The target was a DUF551 domain-containing protein from Eubacteriales.

Target sequence: MESNWIDINDRLPDPGEYVLVSFENECITTVDIGTYRIDADGNGAFYHCDDDVSYATFGVFVNAWMPLPEIYRREE

Starting minibinder sequence: QKKVDYLRIFPDKDDPTLYNINVYDKNDNLLFPAPILKSSVPTFPKEEPEFRAKLSAAGFSEIEVAKVIKYIKRFFDLELNQ

A model of the two together, with the target as the first chain:
Amino acid sequence: MESNWIDINDRLPDPGEYVLVSFENECITTVDIGTYRIDADGNGAFYHCDDDVSYATFGVFVNAWMPLPEIYRREE
Amino acid sequence: QKKVDYLRIFPDKDDPTLYNINVYDKNDNLLFPAPILKSSVPTFPKEEPEFRAKLSAAGFSEIEVAKVIKYIKRFFDLELNQ
Repeated sequence: MESNWIDINDRLPDPGEYVLVSFENECITTVDIGTYRIDADGNGAFYHCDDDVSYATFGVFVNAWMPLPEIYRREE
Repeated sequence: QKKVDYLRIFPDKDDPTLYNINVYDKNDNLLFPAPILKSSVPTFPKEEPEFRAKLSAAGFSEIEVAKVIKYIKRFFDLELNQ
């Protein structure tokens, strides 16, 4: 099973889209669901879901993202 | 006075049992450096009152203390999910 991670330096997700995020932090070994948003200063940042605090605010840095998979549909 | 903007939490280079918690203002001034045992991460809610007391003693207002605690919990929530 291959991952389709997109490096943030290559391409950013559309603002407001929920995506899987990966982190540049060896203390964090899981992925999360985040969103890319434009902050009040006009800079883009990643946030946990609908949180009002960016990952970078608490020292966690997103390095890659990928689209959420489609919902599971039971085979007919 | 002390206005918290962000944190950085990272393993201590000299002591493998510790994380360092550094609190910064918007101008990147270090407002509060504190080590914490890595073993305290799963039990942080029980240790929160002592950590709040340290922040208060360092001159942070109640509002700023709440911000620091919130940000620490955000970091630890991600770390604990592993």

Every structure and binding outcome here was computed, and none was measured in an experiment.

## Trial 1: K70I

Lys70, on the binder's second helix, formed a salt bridge with the target's Asp52. With K70I, the design was predicted to bind far more weakly. No reliable complex emerged, possibly because isoleucine had no charge to pair with the aspartate. The starting sequence remained the working design.

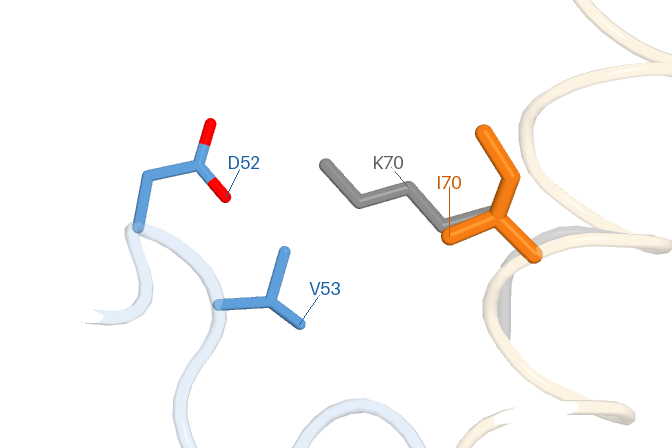
K70I overlaid on the earlier pose, with the old side chain gray, the new one orange, and target residues Asp52 and Val53 blue. In every panel, a dashed line is a polar contact in that particular model; some don't hold up in repeat predictions, and the text doesn't count them.

## Trial 2: R8K and Q82A

Arg8, on the binder's first strand, hydrogen-bonded to the backbone of target Ala56 and lay against Gly59 and Phe61, while the binder's terminal Gln82 hydrogen-bonded to target Thr29. Together, R8K and Q82A came out behind in the prediction. The new contacts were uncertain. Lysine kept the charge but lacked arginine's flat guanidinium group, and alanine lacked glutamine's amide, so either loss could have mattered.

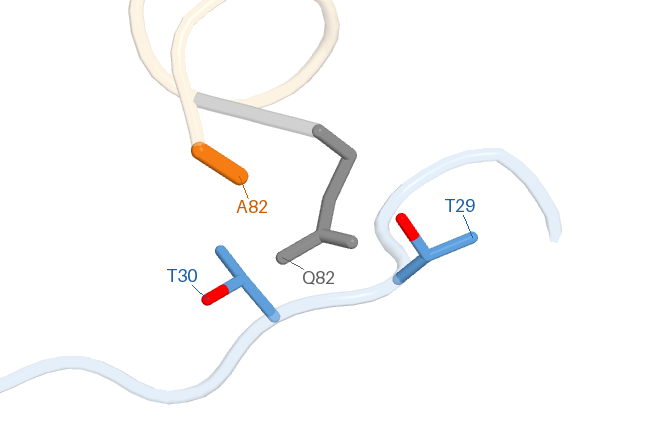
Q82A beside target residues Thr29 and Thr30.

## Trial 3: L7V and L78E

L7V altered a strand residue that shared a backbone hydrogen bond with target Thr57. L78E replaced a second-helix leucine nestled among the target's Ile28, Asp32, Tyr55, Phe58 and Val60. The calculation strongly disfavored the pair and gave no dependable pose. A carboxylate probably suited this largely nonpolar patch poorly, especially near an aspartate, though valine's share was not isolated.

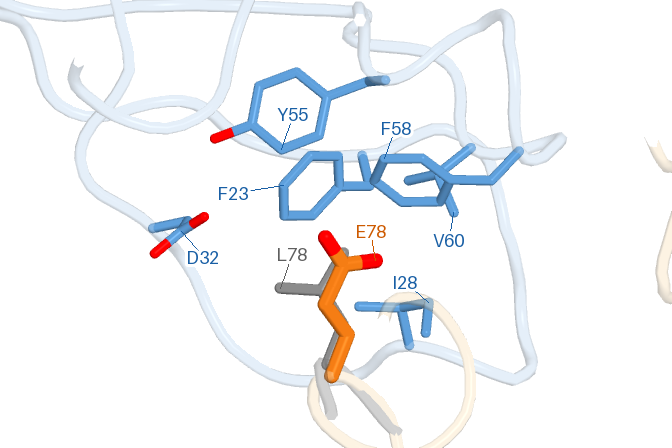
L78E overlaid on the earlier pose, among target residues including Ile28, Asp32 and Tyr55.

## Trial 4: D5Q and Y6Q

D5Q and Y6Q both fell on the binder's first strand, where Asp5 only grazed target Thr57 and Tyr6 rested against it. By the model, this variant was much less likely to bind. Its placement was unresolved. Losing the aromatic ring was a plausible cause, but removing the neighboring charge could also have contributed.

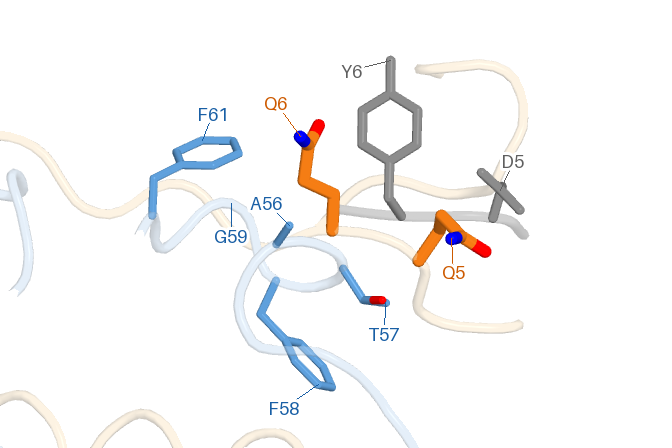
D5Q and Y6Q near target residues including Ala56, Thr57 and Phe58.

## Trial 5: R8A and Y19K

R8A removed the side chain that met the target's Ala56, Gly59 and Phe61, and Y19K replaced a second-strand tyrosine touching target Cys27. Predicted binding was far weaker, with no trustworthy arrangement of the chains. The two replacements may have stripped away packing at separate spots.

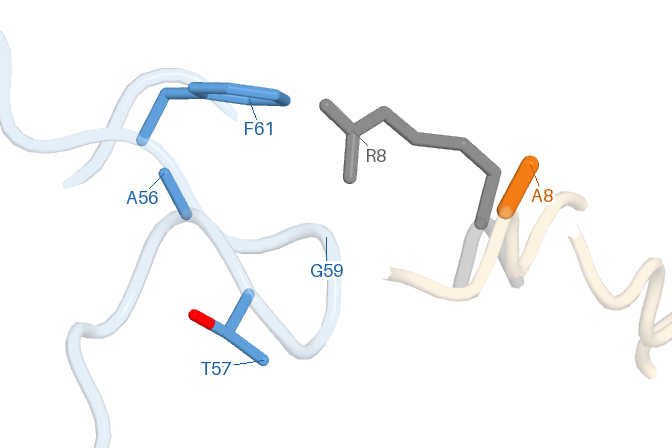
R8A overlaid on the earlier pose, near target residues Ala56, Gly59 and Phe61.

## Trial 6: R74Y and E79P

On the binder's second helix, Arg74 formed a salt bridge with target Asp51 and leaned on Phe58, while binder Glu79 touched target Cys27 and Ile28. R74Y with E79P fell far behind in the prediction. No clear interface remained to inspect. Tyrosine could not supply the salt bridge, and proline may have distorted the end of the helix.

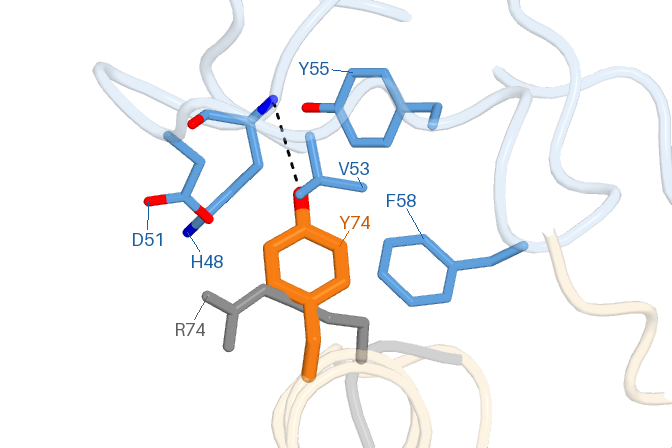
R74Y with target residues including Asp51, Tyr55 and Phe58.

## Trial 7: L7M and L78K

L7M changed the leucine whose backbone paired with target Thr57, and L78K changed the one in the target's nonpolar patch. The result was predicted to bind much more weakly and could not be placed reliably. Although lysine might have paired with target Asp32, burying either charge there was probably costly. Methionine's effect could not be separated out.

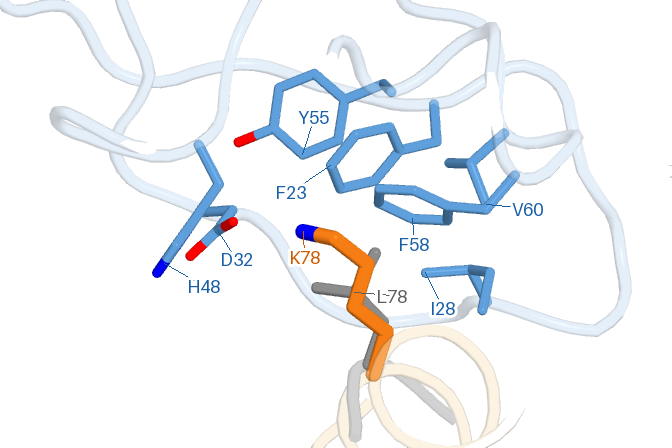
L78K overlaid on the earlier pose, among target residues including Ile28, Asp32 and Val60.

## Trial 8: R8Y

R8Y alone replaced the binder arginine that bonded to target Ala56 and lay along Gly59 and Phe61. It was heavily disfavored by the calculation, and its contacts stayed undefined. This suggested that a large, flat side chain was not enough, and that arginine's reach, charge or hydrogen bonding mattered.

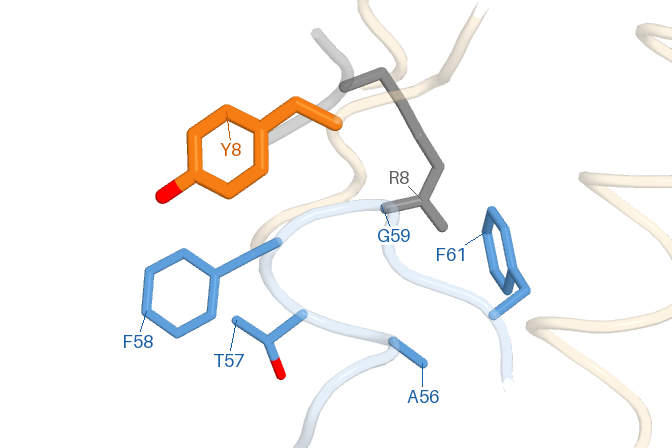
R8Y near target residues Ala56, Gly59 and Phe61.

## Trial 9: R8Y and F75M

Here R8Y, at the contact with target Ala56, was combined with F75M, at a second-helix ring touching the target's Cys27, Ile28 and Val60. The model rated the combination far less likely to bind and settled on no convincing pose. Since R8Y had done similarly alone, this revealed little about methionine.

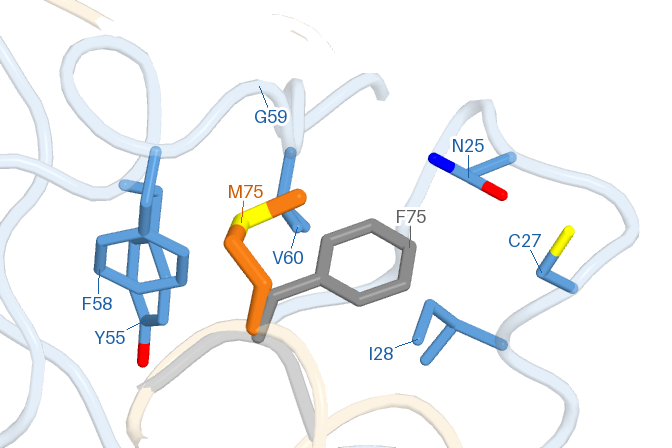
F75M overlaid on the earlier pose, with target residues including Cys27, Ile28 and Val60.

## Trial 10: P11V and K70H

P11V replaced a first-strand proline resting on target Cys27, and K70H replaced the lysine paired with target Asp52. The variant was predicted to bind more weakly. Its geometry was uncertain, but the shorter, mostly neutral histidine was probably a poorer partner for aspartate, and valine may have loosened the local backbone.

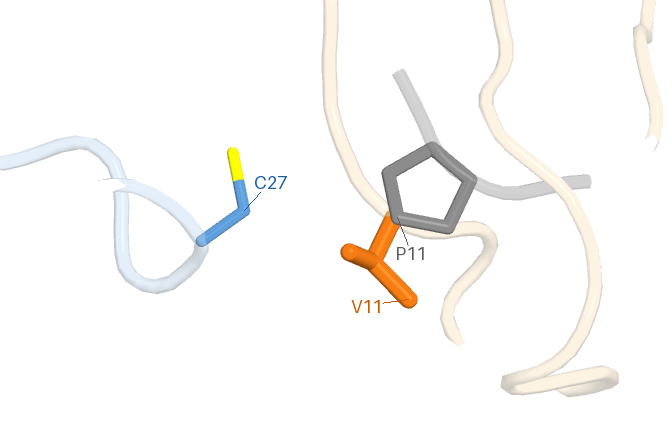
P11V beside target residue Cys27.

## Trial 11: P35Q

Pro35, on the binder's third strand, had no consistent contact with the target. P35Q came out ahead in the prediction and entered the working design. Glutamine made no lasting contact either, so direct interactions did not explain the gain. Restoring a backbone NH may have helped the strand.

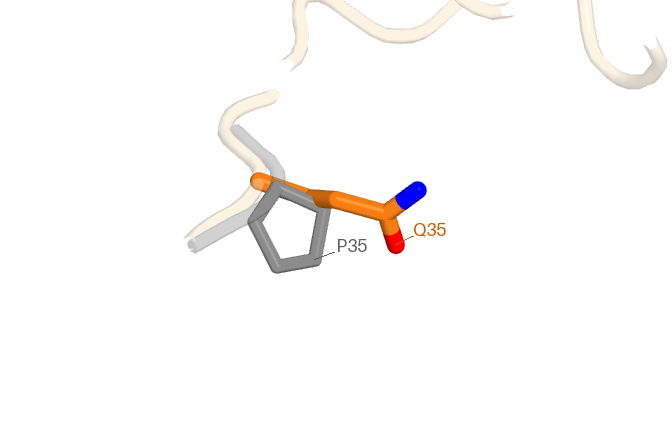
P35Q, with no target residue near enough to draw.

## Trial 12: L7R

In the new working design, the backbone of Leu7 hydrogen-bonded to those of target Thr57 and Gly59. L7R made predicted binding far weaker and left the complex unresolved. Arginine could in principle have made the same backbone bonds, so leucine's side chain may have helped hold the strand in position.

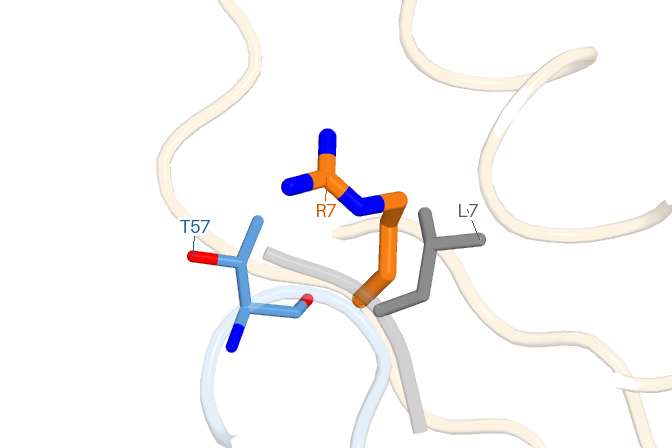
L7R overlaid on the earlier pose, beside target residue Thr57.

## Trial 13: A53S and E79L

A53S changed a residue on the binder's first helix with no regular target partner, while E79L replaced a glutamate that by then touched only target Cys27. The calculation favored the pair, and both were carried forward. Binder Ser53 stayed out of the interface, whereas Leu79 lay against target Cys27 and Ile28. Leucine plausibly suited those nonpolar neighbors better, although neither replacement was tested alone.

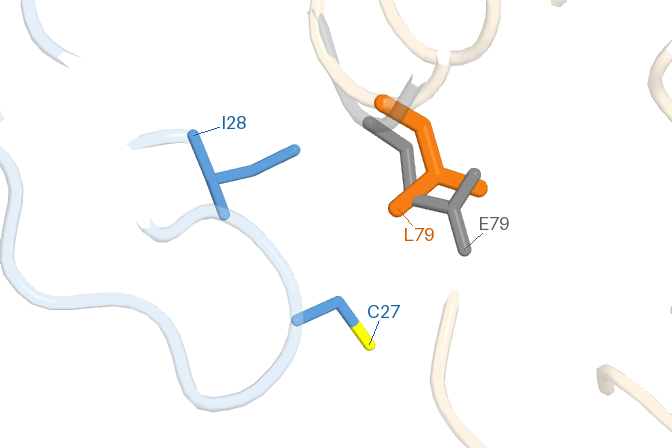
E79L beside target residues Cys27 and Ile28.

## Trial 14: S40D and I72R

S40D lay in a binder loop and I72R on the second helix, and neither original residue touched the target consistently. This variant was predicted to bind more tightly and became the working design. The new residues also lacked persistent target contacts. Elsewhere, binder Arg74 gained a salt bridge to target Asp52, and binder Leu78 lost contact with target Phe58. A small shift of the helix could have explained this, but neither replacement could be credited separately.

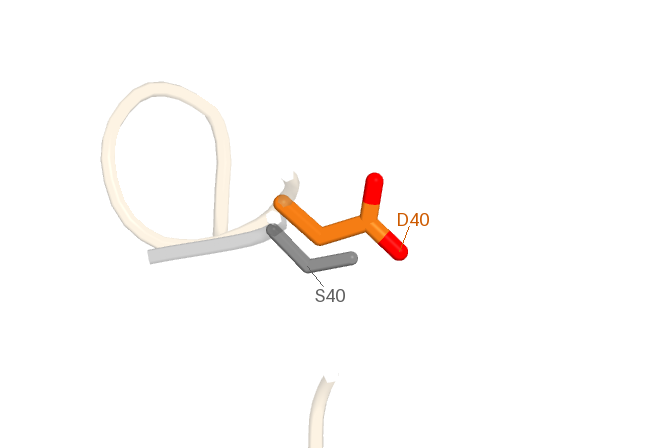
S40D, with no target residue within drawing range.

## Trial 15: P11W

The binder's Pro11 now sat against target Glu26 and Cys27. With P11W, the design was much less likely to bind, by the model. No credible pose was found, perhaps because the bulky indole crowded a target loop that had accommodated compact proline.

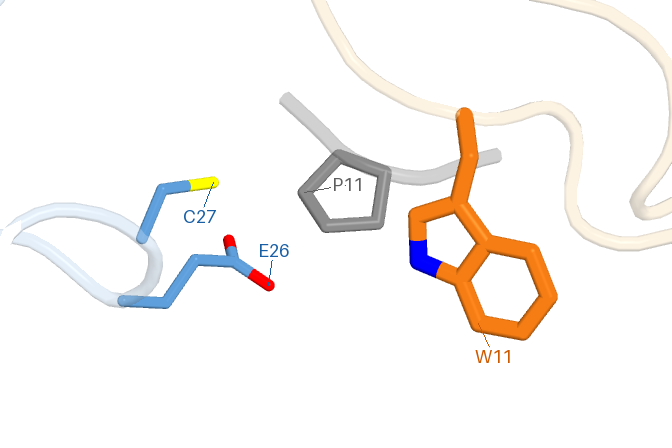
P11W overlaid on the earlier pose, beside target residues Glu26 and Cys27.

## Trial 16: F75I and Q82G

Binder Phe75 contacted the target's Cys27, Ile28, Phe58 and Val60. Binder Gln82 hydrogen-bonded to target Cys27 and Thr29 and touched Ile28 and Thr30. F75I with Q82G came out far behind in the prediction, without a well-defined interface. Isoleucine may have filled the ring's space poorly, and glycine may have freed the binder's tail from the target loop.

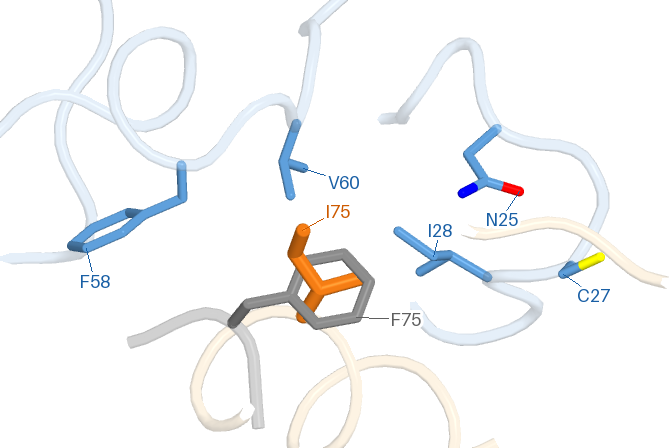
F75I among target residues including Cys27, Ile28, Phe58 and Val60.

## Trial 17: Y6Q and L7Y

Y6Q removed the ring resting on target Thr57, and L7Y enlarged the residue whose backbone paired with target Thr57 and Gly59. The calculation strongly disfavored them, and the new contacts could not be established. Lost packing, added bulk or both may have disturbed the strand pairing.

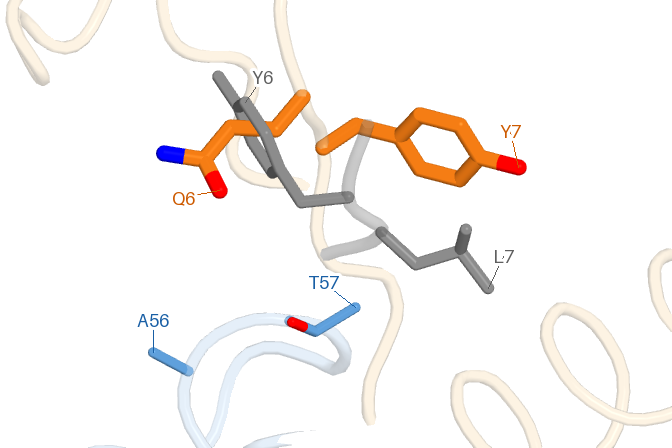
Y6Q and L7Y overlaid on the earlier pose, near target residues Ala56 and Thr57.

## Trial 18: Y6M and L78H

Y6M replaced the tyrosine against target Thr57, and L78H replaced the leucine now surrounded by target Phe23, Ile28, Asp32, Tyr55 and Val60. The pair was predicted to bind far more weakly, with no reliable bound structure. Polar histidine probably matched the patch poorly, though losing the tyrosine ring could also have mattered.

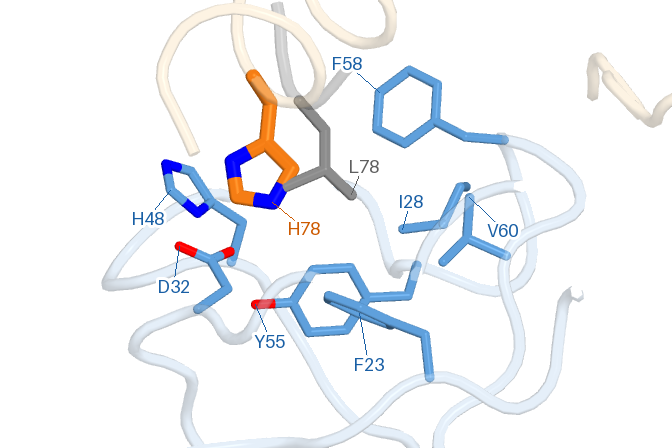
L78H among target residues including Phe23, Ile28, Tyr55 and Val60.

## Trial 19: Y6F

Y6F removed only the hydroxyl from the binder tyrosine touching target Thr57. Predicted binding was essentially unchanged, and the working design kept tyrosine. Phenylalanine maintained the same contact, suggesting that the hydroxyl contributed little.

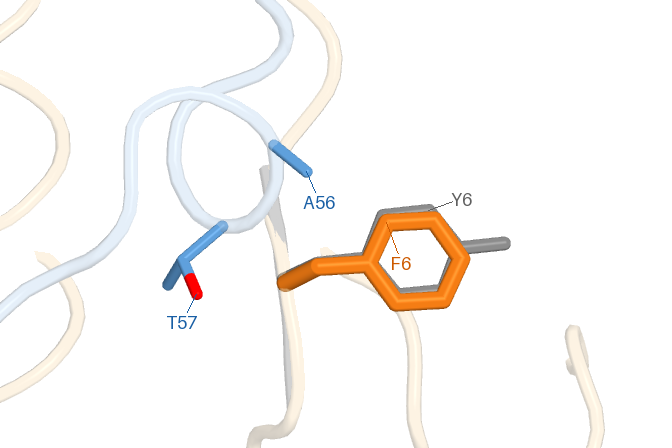
Y6F beside target residues Ala56 and Thr57.

## The final design and the target's preferences

The best design came from trial 14 and carried P35Q, S40D, A53S, I72R and E79L. It was predicted to bind far more tightly than the start, with a confidently modelled interface.

Final sequence: QKKVDYLRIFPDKDDPTLYNINVYDKNDNLLFPAQILKSDVPTFPKEEPEFRSKLSAAGFSEIEVAKVIKYRKRFFDLLLNQ

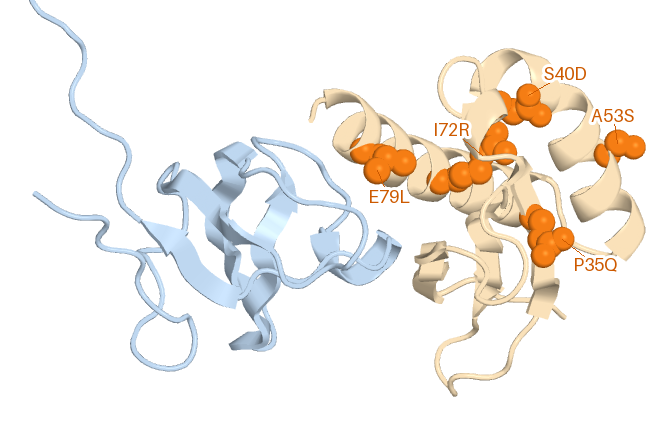
The final complex, with the target pale blue, the binder pale orange, and side chains differing from the start as orange spheres.

The predictions favored a binder strand paired with the backbone of target Thr57 and Gly59. That strand did best with tyrosine or phenylalanine at position 6, leucine at 7, arginine at 8 reaching target Ala56, and proline at 11 against target Cys27.

On the binder's second helix, they favored nonpolar Phe75, Leu78 and Leu79 over the target patch around Cys27, Ile28 and Val60. Alongside these, the binder's positive Lys70 and Arg74 met the target's acidic Asp51 and Asp52 loop, and binder Gln82 offered hydrogen bonds around target Thr29.

Single replacements argued against removing the charge at binder position 70, or placing arginine at 7, tyrosine at 8 or tryptophan at 11. Charged or polar residues at 78 were also disfavored, though only tested in pairs. Overall, the predictions favored keeping these central side chains and making changes around them, mostly at positions without direct target contact.